A protein surface that mixes greasy and charged side chains sets a binder two tasks: cover the nonpolar groups, and leave nearby charges with either water or a suitable partner. The site on this bacterial nucleotidyltransferase is such a surface, with phenylalanines and leucines lying among glutamates and lysines across helices and loops.

The target sequence is: MMDDDLDIRWKQRFQNFEKSLKLLEGALAVRSPDIYQRAGMIQFFETTFELSWKMMKDYFEAEGFSDVKSPRAAIKQGFESGLLQEGHAWMELLKDRNLTAHTYDEETAEKVEKLIEGKYIPIIRDLHETFKKLNDA

The starting binder is an antibody Fv: VH: QVQLVQSGAEVKKPGASVKVSCKAFGYTFTDYAIHWVRQAPGQGLEWVGWIVIGNGYTRYAQKFQGRVTMTRDTSISTAYMELSRLRSDDTAVYYCARSYPVLPFPFDSWGQGTMVTVSS VL: DIQMTQSPSSVSASVGDRVTIACQASQYISRRLNWYQQRPGKAPQLLIYKASNLHSGVPSRFSGSGSGTDFTLTINSLQPEDFATYYCQQYSGQSVTFGGGTKLEIK

All structures and binding outcomes here are computed predictions, and none comes from an experiment. H: and L: mark the antibody's heavy and light chains, numbered sequentially rather than by an antibody scheme, while target residues have no prefix. Each mutant is made from, and compared with, the baseline, the best design so far.

## Mutant 1: H:P101->F

H:P101, in CDR-H3, only grazes the target's S81 and G82. Phenylalanine here is predicted to strengthen binding, and the mutant becomes the baseline. The new ring rests against G82, L83, T130 and L134, while H:F105 also reaches L134. The larger side chain probably buries nonpolar surface that proline leaves open, outweighing a lost salt bridge between L:R31 and D4.

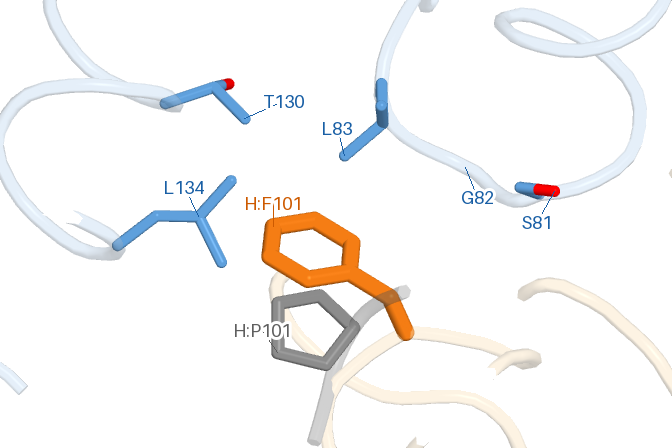
H:P101->F, with the old side chain in gray, the new one in orange, and target residues S81, G82, L83, T130 and L134 in blue. Here and below, any dashes link polar atoms that lie close in one sampled model; a bond that most other predictions lack is treated as absent in the text.

## Mutant 2: H:Y100->L

Next door, H:Y100 lies against K133 and L134. Leucine leaves predicted binding about the same, so tyrosine stays. The leucine makes no lasting target contact, which suggests that the tyrosine's packing contributes little.

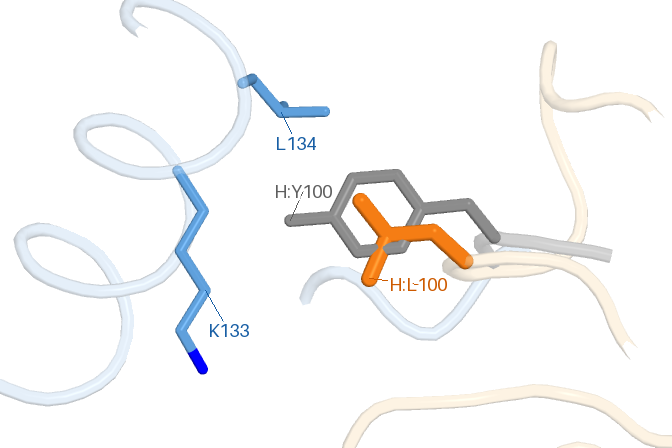
H:Y100->L beside target residues K133 and L134.

## Mutant 3: H:D31->E/H:N55->S/H:Y57->F/H:V102->L

In CDR-H1, H:D31 forms a salt bridge with K133. In CDR-H2, H:N55 hydrogen-bonds to the backbone of F79 and L84, and H:Y57 leans on F79 and E80. H:V102, in CDR-H3, touches S81.

Together, the replacements are predicted to weaken binding greatly, and the set is dropped. No reliable pose emerges, so contacts cannot explain the loss or single out a culprit. Even conservative-looking changes can be costly as a set.

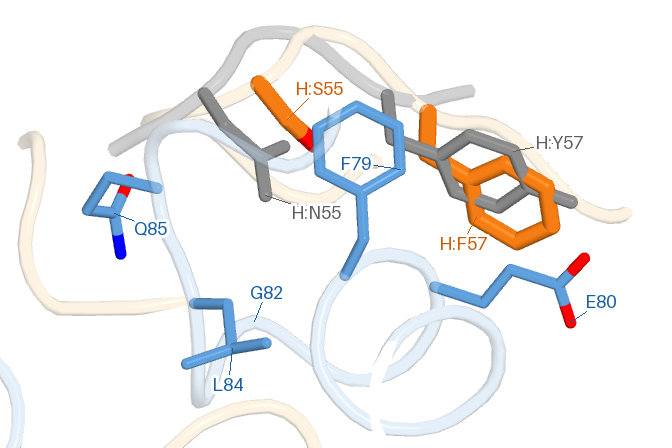
H:N55->S/H:Y57->F with target residues F79, E80, G82, L84 and Q85.

## Mutant 4: H:D31->N/H:Y57->F/H:P106->K/L:G93->L

H:D31 again starts paired with K133, and H:Y57 against F79 and E80. H:P106 in CDR-H3 has no stable target contact, and L:G93 in CDR-L3 just brushes F65. This combination is predicted to strengthen binding, and all of it enters the baseline.

L:L93 nestles against F60, F65 and Q77. H:N31 holds K133 through a hydrogen bond, H:F57 preserves the ring's packing, and H:K106 finds no partner. The leucine's hydrophobic contact is a plausible source of the gain, though this mutant cannot separate the contributions.

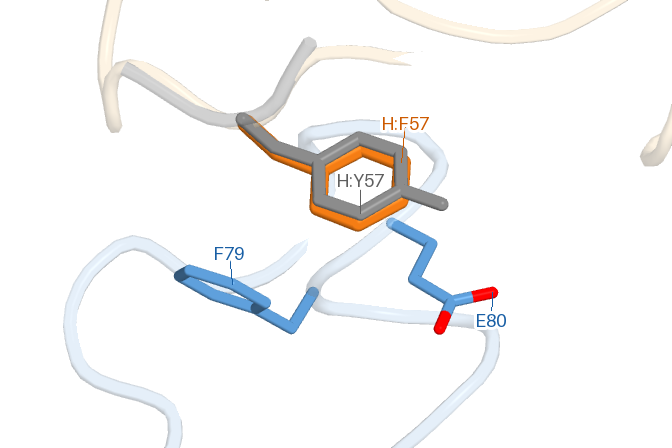
H:Y57->F next to target residues F79 and E80.

## Mutant 5: H:F29->D

H:F29, in CDR-H1, does not consistently touch the target. Aspartate is predicted to strengthen binding and is carried forward. It forms a salt bridge with K133, which gives up its hydrogen bond to H:N31. Meanwhile, H:F101 gains packing against K133, and H:L103 against Y59. Restoring a negative partner for the lysine likely helps.

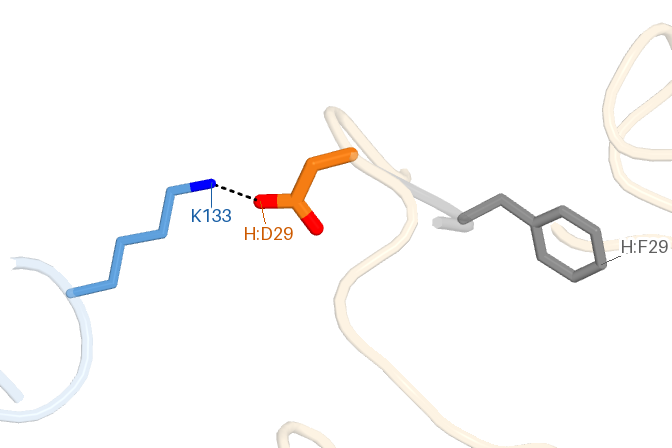
H:F29->D near target residue K133, with the old binder laid onto the new pose.

## Mutant 6: L:S52->R

L:S52 sits in CDR-L2 without a regular target partner. Predicted binding hardly moves with arginine, and the baseline stands. The arginine also fails to engage, so its charge apparently goes unused.

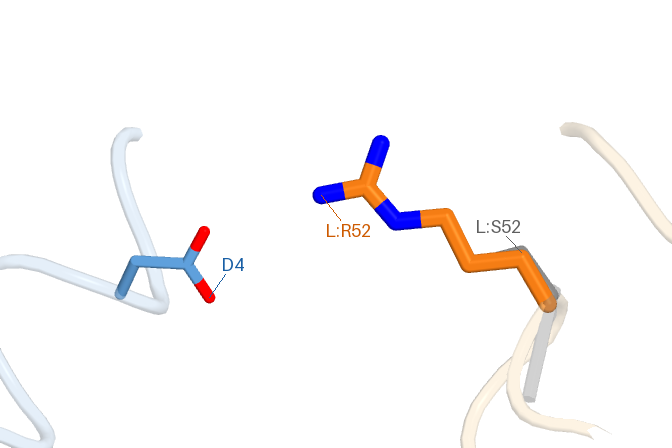
L:S52->R with target residue D4.

## Mutant 7: L:Q94->E

This replacement puts a negative charge on L:Q94, a CDR-L3 residue with no persistent target contact. It is predicted to make little difference to binding and is not kept. Glutamate makes no lasting contact either, probably remaining surrounded by water.

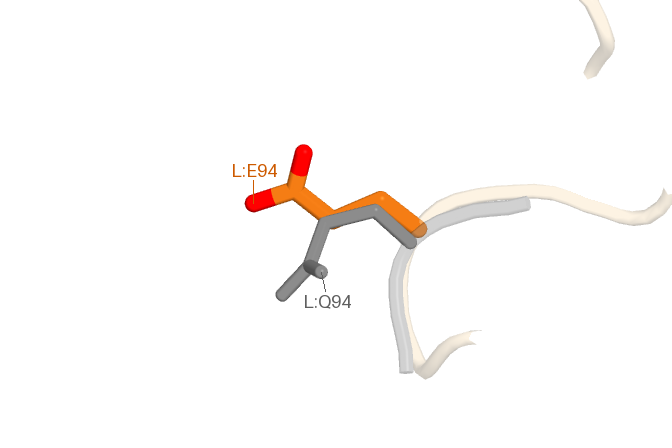
L:Q94->E, with no target residue close enough to draw.

## Mutant 8: L:R32->T

L:R32, in CDR-L1, hydrogen-bonds to the backbone of E63 and G64 and lies against E63 and F65. With threonine, computed binding is essentially unchanged, and arginine remains. Threonine retains only the F65 contact, and L:Y91 loses its hydrogen bond to E63. These polar bonds may be worth little more than the bonds to water that would replace them.

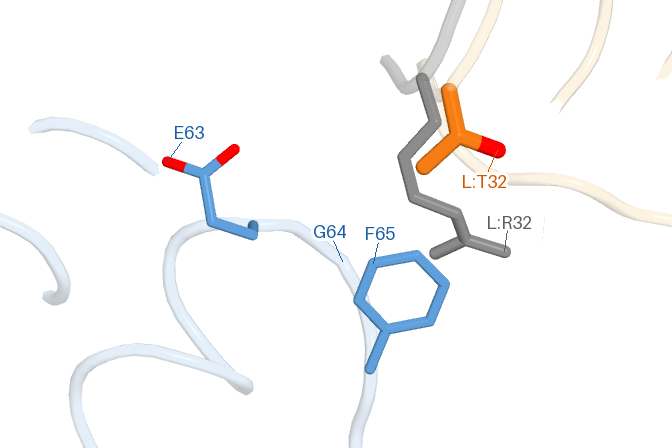
L:R32->T beside target residues E63, G64 and F65.

## Mutant 9: L:S92->L

L:S92, in CDR-L3, makes only glancing contact with F65. Leucine is predicted to weaken binding sharply and is discarded. The pose shifts, leaving the leucine just skimming E63 and G64. Both H:L103 and L:R32 come away from F65, although L:Q94 now reaches it. The likely problem is bulk: making room for leucine seems to disturb the surrounding packing.

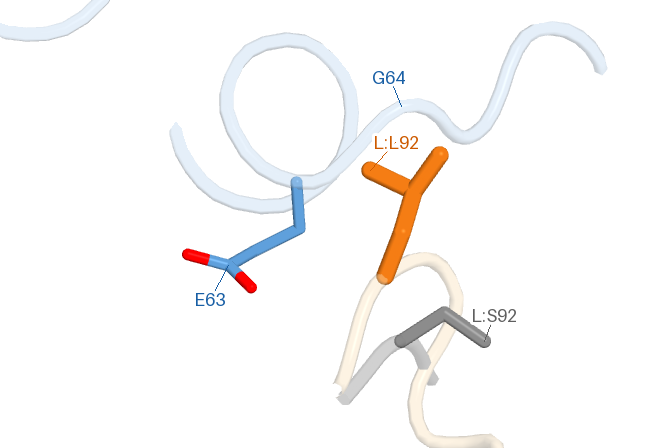
L:S92->L near target residues E63 and G64, with the old binder overlaid on the new pose.

## Mutant 10: L:R32->M

Methionine offers a long, uncharged alternative to L:R32, which contacts E63, G64 and F65. The prediction is for similar binding, so the baseline holds. Like threonine, methionine touches F65 without the backbone hydrogen bonds, and the bond from L:Y91 to E63 disappears. Positive charge appears dispensable here.

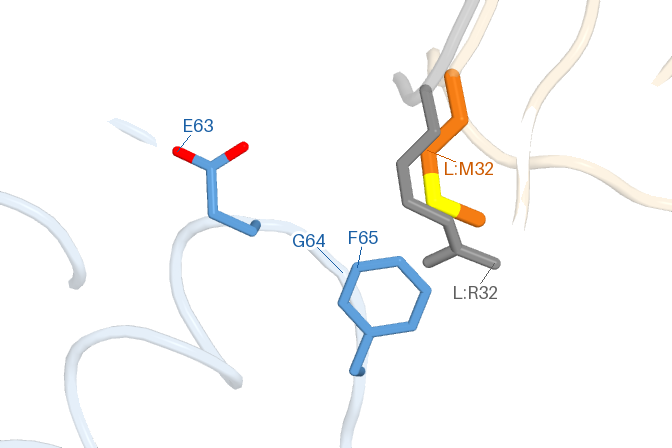
L:R32->M with target residues E63, G64 and F65.

## Mutant 11: L:L93->N

L:L93 rests against F65 and Q77, and asparagine is a polar residue of similar size. A large weakening of binding is predicted, so leucine stays. Asparagine has no stable hold on the target, while H:L103 loses F60 and L:R32 loses F65. This single replacement supports the idea that nonpolar packing at L:93 contributes to the gain in mutant 4.

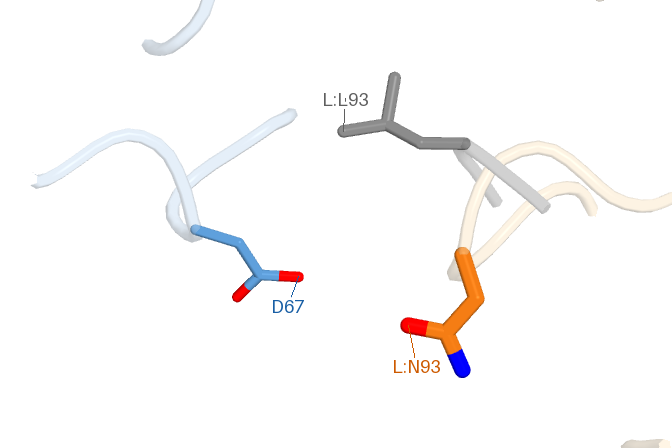
L:L93->N with target residue D67, the old binder superimposed on the new pose.

## Mutant 12: H:P104->G

H:P104, in CDR-H3, lightly touches E63. Trading rigid proline for flexible glycine has little effect on predicted binding, and proline is retained. Glycine sits just as loosely by E63, and L:Y91 loses its hydrogen bond there. The loop does not seem to depend on this proline's stiffness.

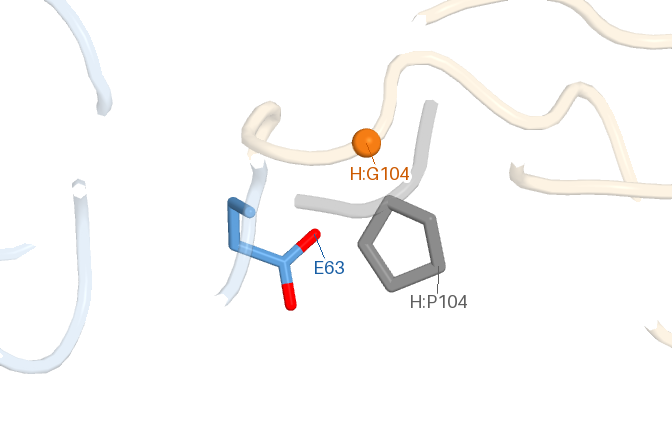
H:P104->G beside target residue E63.

## Mutant 13: H:N55->Y

H:N55 hydrogen-bonds to the backbone of F79 and L84, fits against F79 and Q85, and bonds to Q85 through its own backbone. Tyrosine is predicted to weaken binding severely and is rejected. Its ring contacts G82, L84 and Q85, but the hydrogen bonds vanish, as does the salt bridge from H:R59 to E80. A bulky ring apparently cannot substitute for a small amide matched to the target's backbone.

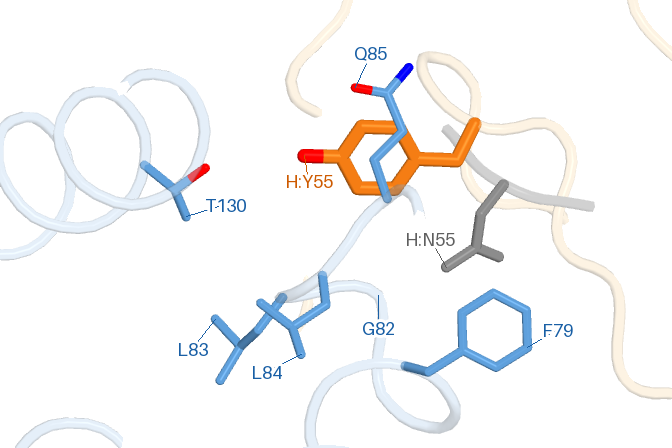
H:N55->Y among target residues F79, G82, L83, L84, Q85 and T130.

## Mutant 14: H:N31->Q

In this baseline, H:N31 only skirts Q85, T130 and K133. Modelled binding stays about level with glutamine, which is not adopted. The longer amide does hydrogen-bond to T130 and K133, but the cost of shedding water and fixing a flexible side chain may cancel the benefit.

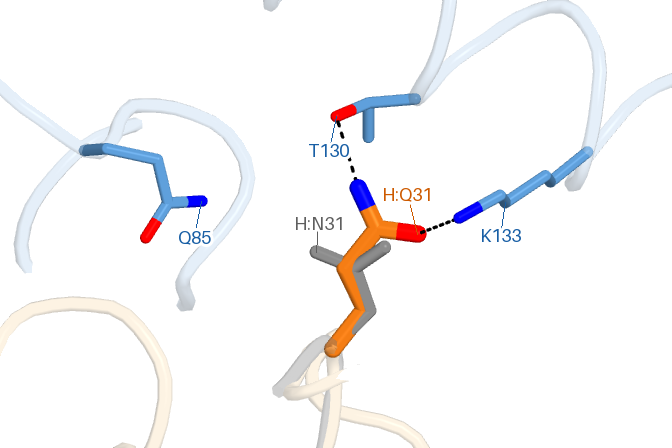
H:N31->Q with target residues Q85, T130 and K133.

## Mutant 15: H:V52->I

H:V52, in CDR-H2, is in marginal contact with E80, S81 and G82. Isoleucine is predicted neither to strengthen nor to weaken binding appreciably, so valine remains. The contacts stay just as faint, suggesting that one extra carbon buries little more surface.

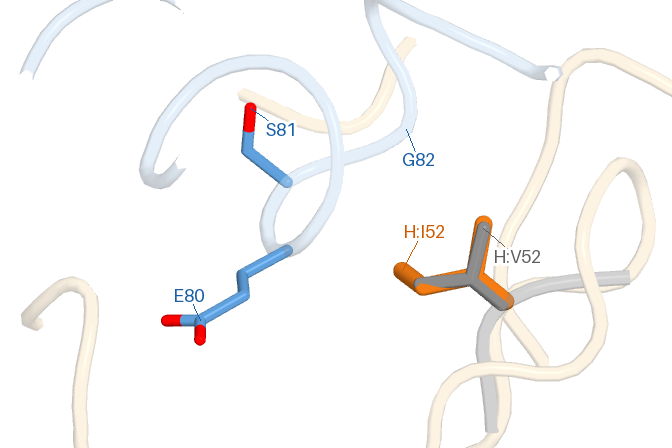
H:V52->I near target residues E80, S81 and G82.

## Mutant 16: L:Y91->K

L:Y91, in CDR-L3, hydrogen-bonds to E63. Lysine brings no real change in predicted binding and is set aside. It merely brushes F65 and forms no salt bridge with E63, another sign that the tyrosine's hydrogen bond may matter little.

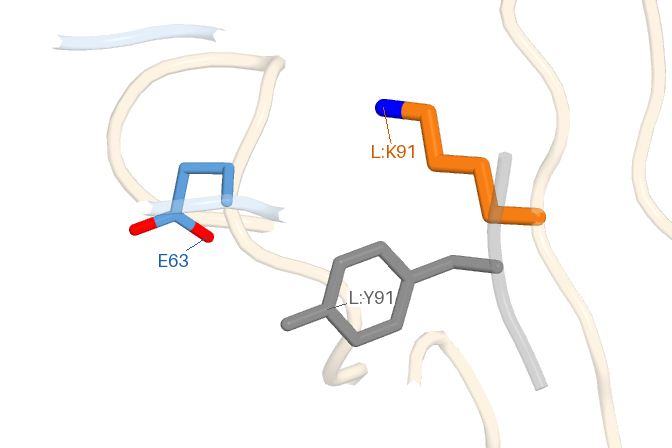
L:Y91->K beside target residue E63.

## What this target wants

The best design is mutant 5, which is predicted to bind far more strongly than the starting antibody. It carries H:F29->D/H:D31->N/H:Y57->F/H:P101->F/H:P106->K/L:G93->L.

Its sequence is: VH: QVQLVQSGAEVKKPGASVKVSCKAFGYTDTNYAIHWVRQAPGQGLEWVGWIVIGNGFTRYAQKFQGRVTMTRDTSISTAYMELSRLRSDDTAVYYCARSYFVLPFKFDSWGQGTMVTVSS VL: DIQMTQSPSSVSASVGDRVTIACQASQYISRRLNWYQQRPGKAPQLLIYKASNLHSGVPSRFSGSGSGTDFTLTINSLQPEDFATYYCQQYSLQSVTFGGGTKLEIK

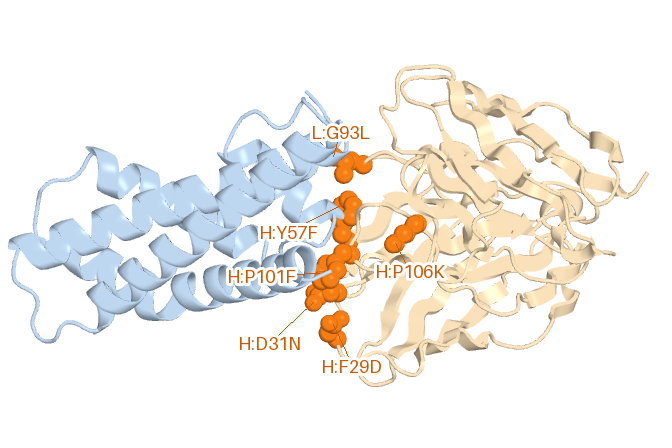
The final complex, with the target in pale blue, the binder in pale orange, and side chains that differ from the start as orange spheres.

The predictions favor hydrophobic cover in two areas: phenylalanine at H:101 against T130, K133 and L134, and leucine at L:93 against F65 and Q77. H:L103 extends the latter patch over Y59, F60 and F65, while H:F57 covers F79 and H:V102 meets S81 and G82, though none of these three is tested alone.

Among polar groups, they favor a small amide at H:55 for the backbone of F79 and L84, and an acid at H:29 for K133. H:R59 pairs with E80 and L:K50 with E63, but their individual worth is untested. The hydrogen bonds from L:R32 and L:Y91 appear optional, and extra ones from H:31 bring no clear gain.

The changes to avoid, by these predictions, are a bulky ring at H:55, a polar side chain like asparagine at L:93, and leucine's bulk at L:92. Those last two neighbors show how much placement matters: the same leucine that suits one position unsettles the modelled interface at the next.